Mutating an antibody Fv against a DUF3263 domain-containing protein

The target was a DUF3263 domain-containing protein from Micrococcales, possibly a single domain of it: MAILQFERQWWKYAGAKEAAIKELFDMSSTRYYQVLNALIDNPAALAADPMLIKRLRRLRSQRQRTRQARRLGVTV

The starting antibody, numbered sequentially along each chain, was: VH: EVQLVESGGGLVQPGGSLRLSCAASGFNVGVSVMHWVRQAPGKGLEWVAYILPFFEQTDYADSVKGRFTISADTSKNTAYLQMNSLRAEDTAVYYCARSRIPITIVRTSVRTYWGQGTLVTVSS VL: DIQMTQSPSSLSASVGDRVTITCRASQDISYFLAWYQQKPGKAPKLLIYSADSLESGVPSRFSGSGSGTDFTLTISSLQPEDFATYYCQQARSLPTTFGQGTKVEIK

All structures and outcomes here were computed predictions, and none was tested by experiment.

The first trial changed heavy-chain valine 31 to tryptophan, which was predicted to destabilize the complex. In CDR-H1, the valine had rested against the target's Tyr13, Ala20 and Glu23. The variant could not be placed reliably on the target, so we can only infer that the indole ring was too bulky for this spot. The starting design remained the parent.

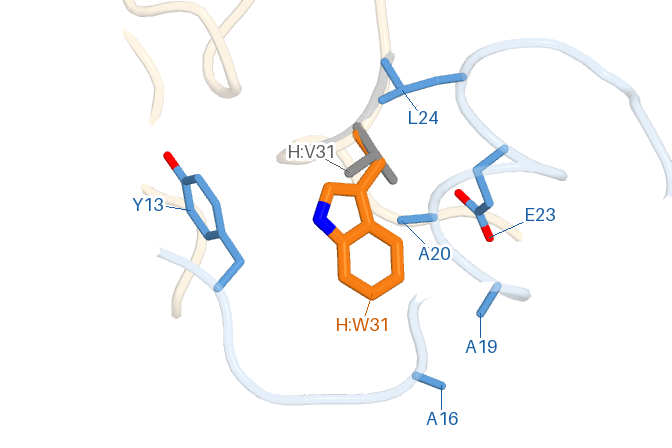
Heavy-chain valine 31 to tryptophan, with the old side chain gray, the new one orange, and target residues including Tyr13, Ala20 and Glu23 blue. The close-ups each come from a single predicted structure, whose polar contacts are dashed; some don't hold up in repeat predictions, and the text doesn't count them.

The next trial combined heavy-chain phenylalanine 27 to leucine with asparagine 28 to aspartate, and the pair was superior by the score. Position 27 only grazed target Glu23, before and after. Like the asparagine, Asp28 hydrogen-bonded to target Tyr13 and, through its backbone, to Glu23, but it also packed against Glu23. Elsewhere, heavy-chain Arg98 gained a hydrogen bond to the Glu23 backbone, heavy-chain Thr108 met target Met27, and heavy-chain Phe54 lost contact with Tyr13. Neither CDR-H1 mutation could be credited alone, and both entered the new parent.

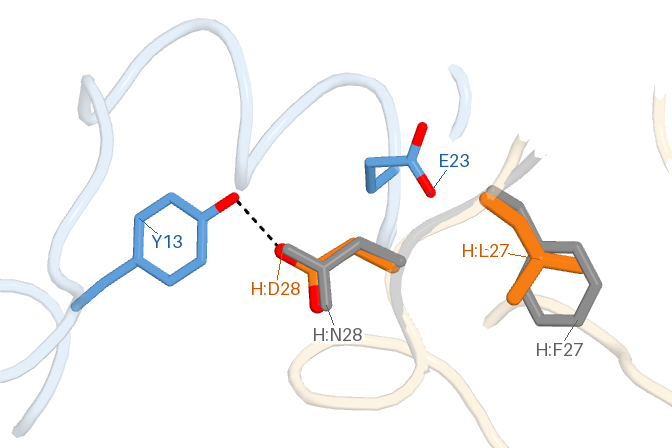
Heavy-chain phenylalanine 27 to leucine and asparagine 28 to aspartate, beside target Tyr13 and Glu23.

In CDR-H2, heavy-chain phenylalanine 54 to asparagine was far inferior by the score and was dropped. The ring had lain against target Phe6, Gln9 and Trp10, while its backbone hydrogen-bonded to Lys12. No dependable arrangement emerged for the variant. A small polar amide was probably a poor cover for this largely aromatic patch.

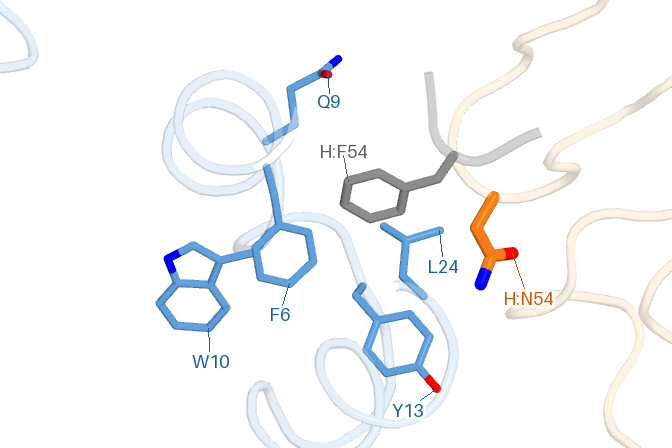
Heavy-chain phenylalanine 54 to asparagine, overlaid on the parent's pose near target Phe6, Gln9 and Trp10.

In CDR-H3, heavy-chain valine 106 to threonine left predicted stability about the same. Valine had packed against target Arg31 and Val35. Threonine, similar in shape but carrying a hydroxyl, kept the Arg31 contact and added a hydrogen bond there while losing Val35. Gain and loss may have cancelled, and the parent stood.

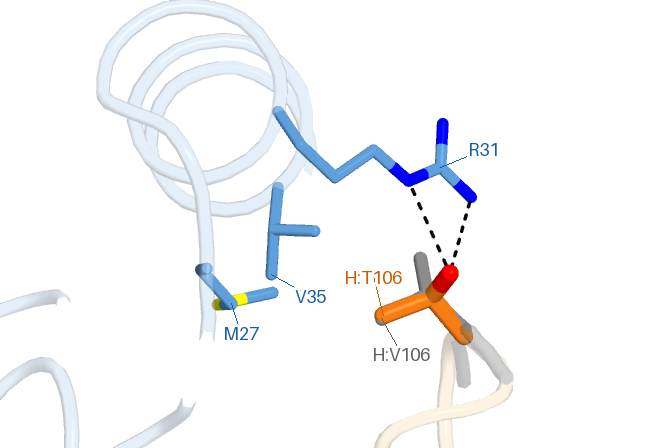
Heavy-chain valine 106 to threonine, with target Met27, Arg31 and Val35.

In the same loop, heavy-chain isoleucine 103 to arginine was predicted to destabilize the complex greatly. Isoleucine had sat among the target's Ile3, Phe25 and Met27, all nonpolar. The variant's placement was uncertain, but burying a long, charged side chain among those residues would likely be costly. Isoleucine stayed.

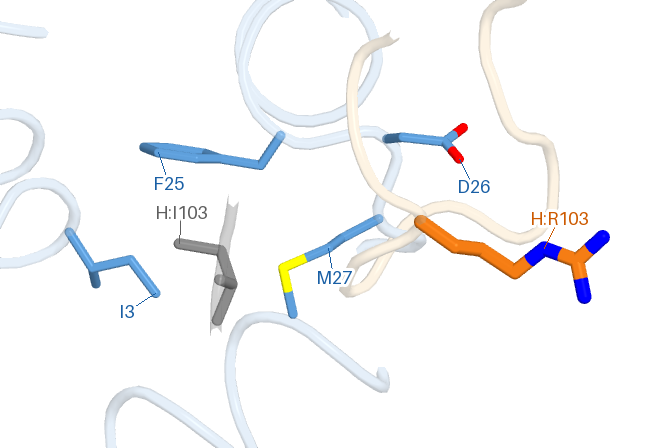
Heavy-chain isoleucine 103 to arginine, overlaid on the parent's pose near target Ile3, Phe25 and Met27.

Changing heavy-chain valine 106 to alanine was predicted to stabilize the complex. Alanine touched target Met27 in place of Arg31 and Val35, and the backbone of heavy-chain Ser109 lost its hydrogen bond to target Asp26. Those contacts alone did not explain the gain. Since valine and threonine had fared alike, a smaller, unbranched residue perhaps let the loop settle more comfortably. This variant became the parent.

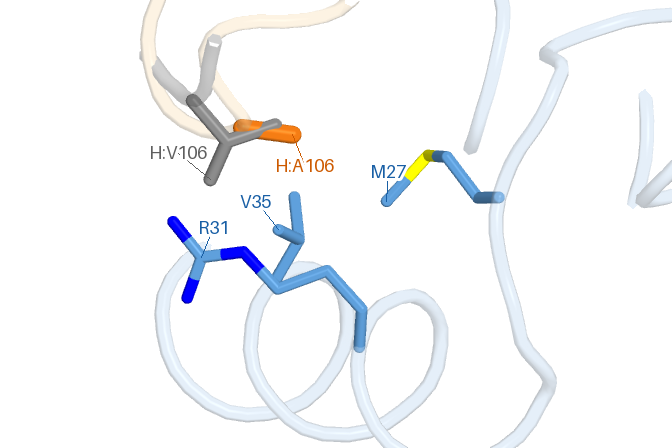
Heavy-chain valine 106 to alanine, with target Met27, Arg31 and Val35.

Next door, heavy-chain isoleucine 105 to threonine was about level with the parent by the score. Isoleucine had made a hydrogen bond from its backbone to target Arg31. Threonine lacked that bond and merely brushed target Val35, while heavy-chain Ala106 picked up contact with Arg31. The isoleucine side chain seemed to contribute little, and the mutation was not kept.

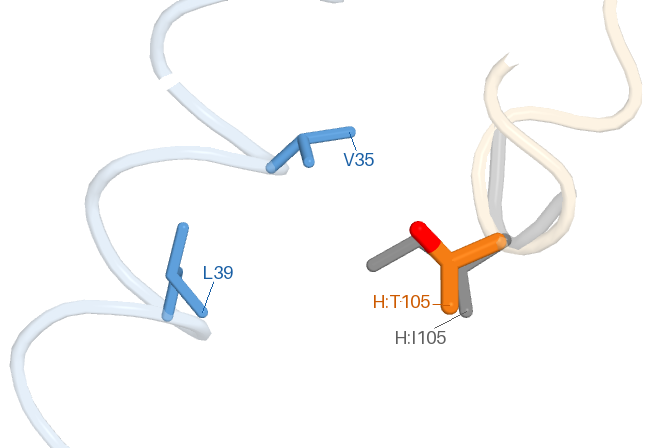
Heavy-chain isoleucine 105 to threonine, near target Val35 and Leu39.

Back in CDR-H2, heavy-chain glutamate 56 to alanine made no appreciable difference to predicted stability. The glutamate had only skimmed target Lys12, and alanine found no lasting contact. The opposite charges apparently added little in this parent, which was retained.

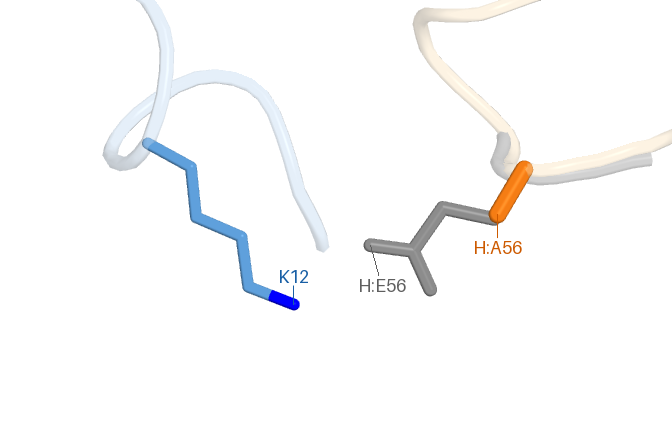
Heavy-chain glutamate 56 to alanine, near target Lys12.

Mutating heavy-chain aspartate 28 to tyrosine gave a design that was inferior by the score. Tyrosine still leaned on target Glu23, but the hydrogen bonds to Tyr13 and Glu23 were gone. Both asparagine and aspartate had supported those bonds, suggesting that a short polar residue suited the geometry better than a large ring. Aspartate was kept.

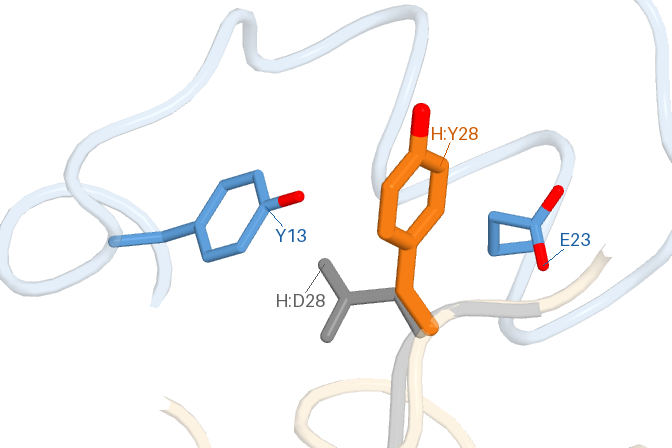
Heavy-chain aspartate 28 to tyrosine, beside target Tyr13 and Glu23.

The following trial took heavy-chain phenylalanine 55 to asparagine, and was predicted to destabilize the complex severely. This CDR-H2 ring had packed against target Gln5 and Phe6. Without it, the antibody had no well-defined position on the target, plausibly because an amide could not replace that nonpolar surface. The parent was unchanged.

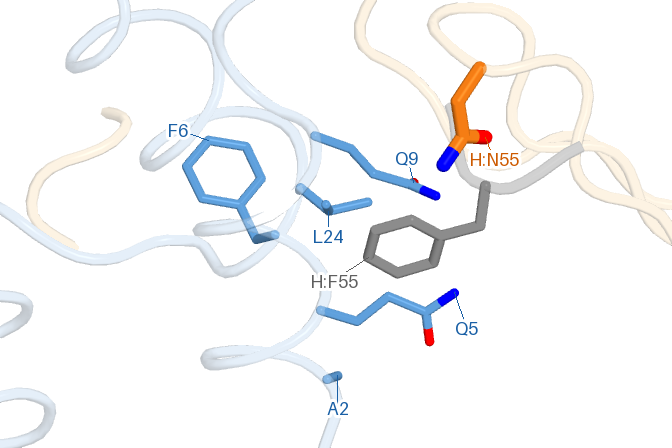
Heavy-chain phenylalanine 55 to asparagine, overlaid on the parent's pose near target Gln5, Phe6 and Leu24.

At the same position, heavy-chain phenylalanine 55 to serine was far inferior by the score and was also discarded. Again, the variant could not be placed with confidence. With two small polar residues faring alike, the likely requirement was hydrophobic bulk against the target helix bearing Gln5 and Phe6.

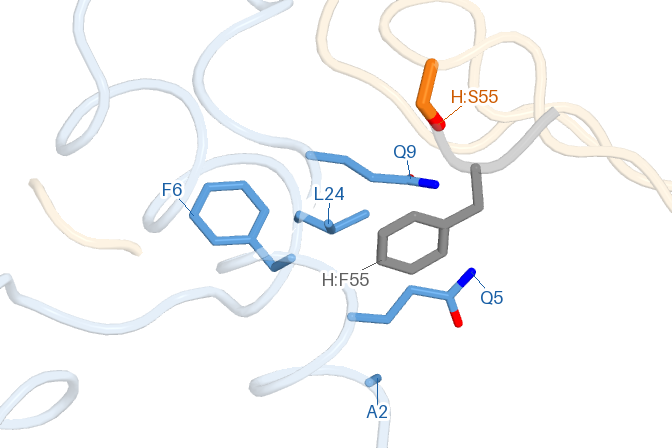
Heavy-chain phenylalanine 55 to serine, overlaid on the parent's pose near target Gln5, Phe6 and Leu24.

At the base of CDR-H3, heavy-chain arginine 98 to glycine was predicted to destabilize the complex greatly. Arginine had held target Glu23 through both a salt bridge and a hydrogen bond to the glutamate's backbone. The variant gave no trustworthy pose. Glycine has no side chain to supply either interaction, and it may also have loosened the loop. Arginine remained.

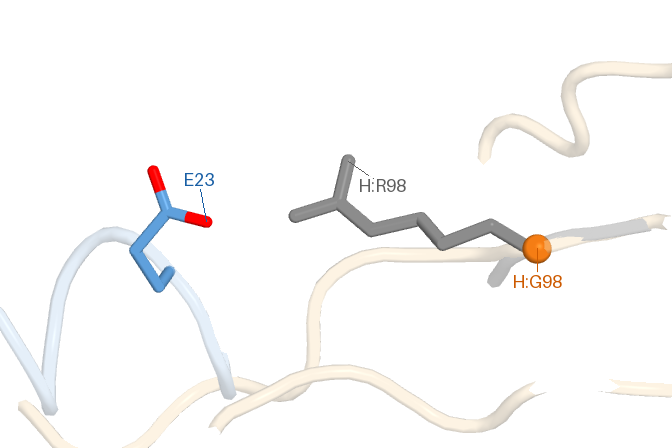
Heavy-chain arginine 98 to glycine, overlaid on the parent's pose near target Glu23.

In CDR-H1, heavy-chain leucine 27 to isoleucine roughly tied with the parent by the score. Each isomer made only glancing contact with target Glu23, so the position of the branch probably mattered little to the interface. Leucine was carried forward.

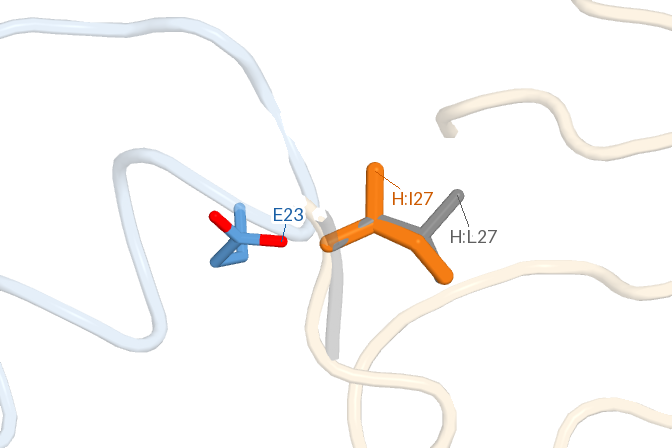
Heavy-chain leucine 27 to isoleucine, near target Glu23.

Shortening heavy-chain isoleucine 105 to valine was predicted to leave the complex about as stable as before. Valine preserved the bond from its backbone to target Arg31 and added packing against Val35, to no clear benefit. Together with the threonine result, this suggested a tolerant position, at least among these branched residues. The parent kept isoleucine.

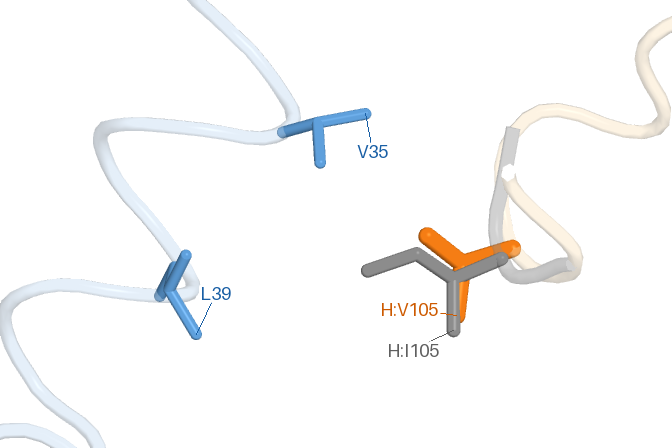
Heavy-chain isoleucine 105 to valine, near target Val35 and Leu39.

Changing heavy-chain phenylalanine 54 to leucine was superior by the score and gave a new parent. Leucine maintained the packing against target Phe6, Gln9 and Trp10. Its backbone also hydrogen-bonded to Lys12, a bond seen only some of the time with phenylalanine. Heavy-chain Phe55 gained contact with target Leu24, as did heavy-chain Ala106 with target Arg31, while heavy-chain Arg100 lost a hydrogen bond to the backbone of target Lys22. Given the asparagine result, this site seemed to need a hydrophobic group, though not necessarily an aromatic one.

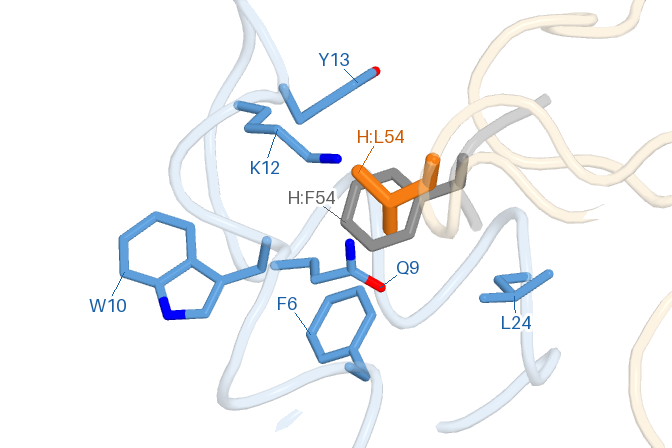
Heavy-chain phenylalanine 54 to leucine, with target Phe6, Gln9, Trp10 and Lys12.

In CDR-H3, heavy-chain arginine 100 to tryptophan was predicted to destabilize the complex markedly, and was not adopted. Tryptophan retained the hydrogen bond to the backbone of target Glu23 and the packing against Glu23, Leu24 and Asp26, and even reached Phe25. Heavy-chain Leu54 lost its backbone bond to target Lys12, and heavy-chain Phe55 traded target Gln9 for Ala2. These modest shifts did not account for so large a drop. One possibility is that arginine's positive charge mattered beside the acidic Glu23 and Asp26.

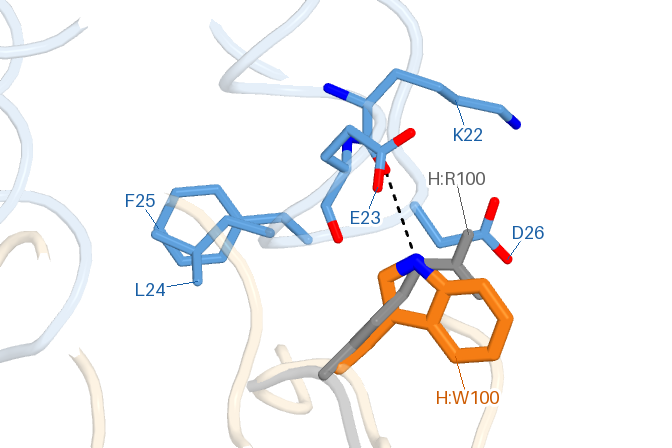
Heavy-chain arginine 100 to tryptophan, with target Glu23, Leu24, Phe25 and Asp26.

The best design overall carried four heavy-chain mutations: phenylalanine 27 to leucine, asparagine 28 to aspartate, phenylalanine 54 to leucine and valine 106 to alanine. It was far superior to the start by the score, and its interface was predicted with confidence.

Its sequence was: VH: EVQLVESGGGLVQPGGSLRLSCAASGLDVGVSVMHWVRQAPGKGLEWVAYILPLFEQTDYADSVKGRFTISADTSKNTAYLQMNSLRAEDTAVYYCARSRIPITIARTSVRTYWGQGTLVTVSS VL: DIQMTQSPSSLSASVGDRVTITCRASQDISYFLAWYQQKPGKAPKLLIYSADSLESGVPSRFSGSGSGTDFTLTISSLQPEDFATYYCQQARSLPTTFGQGTKVEIK

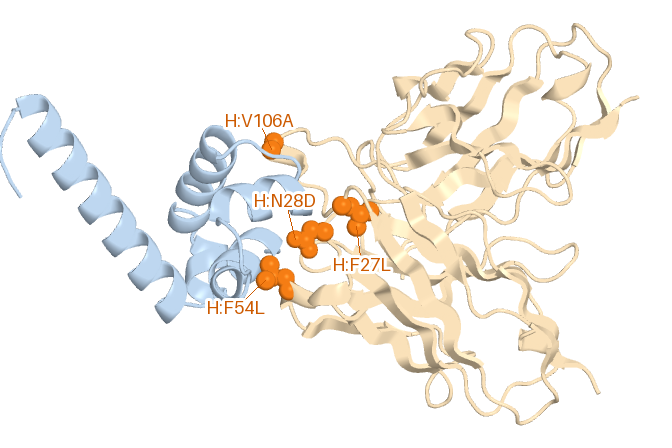
The whole final complex, with the target pale blue, the antibody pale orange, and side chains that differ from the start as orange spheres.

So what did this target want from a binder? The modelled interface rested on heavy-chain loops, with no light-chain contacts. The predictions favored hydrophobic side chains at heavy-chain positions 54 and 55, leucine and phenylalanine respectively, around target Phe6, and isoleucine at 103 against target Ile3, Phe25 and Met27. Heavy-chain Ile101 packed nearby and paired its backbone with that of target Leu24, though it was never varied.

Around target Glu23, the predictions favored arginines at heavy-chain positions 98 and 100, a short hydrogen-bonding residue at 28 and a compact one at 31. Near target Met27, alanine did best at heavy-chain position 106. Heavy-chain positions 27, 56 and 105 tolerated the mutations tried, although Glu56 formed a salt bridge with target Lys12 in the final design and was not retested there. The changes to avoid, by these predictions, were polar or charged residues on the hydrophobic patches, large rings at 28 or 31, and the loss of either arginine.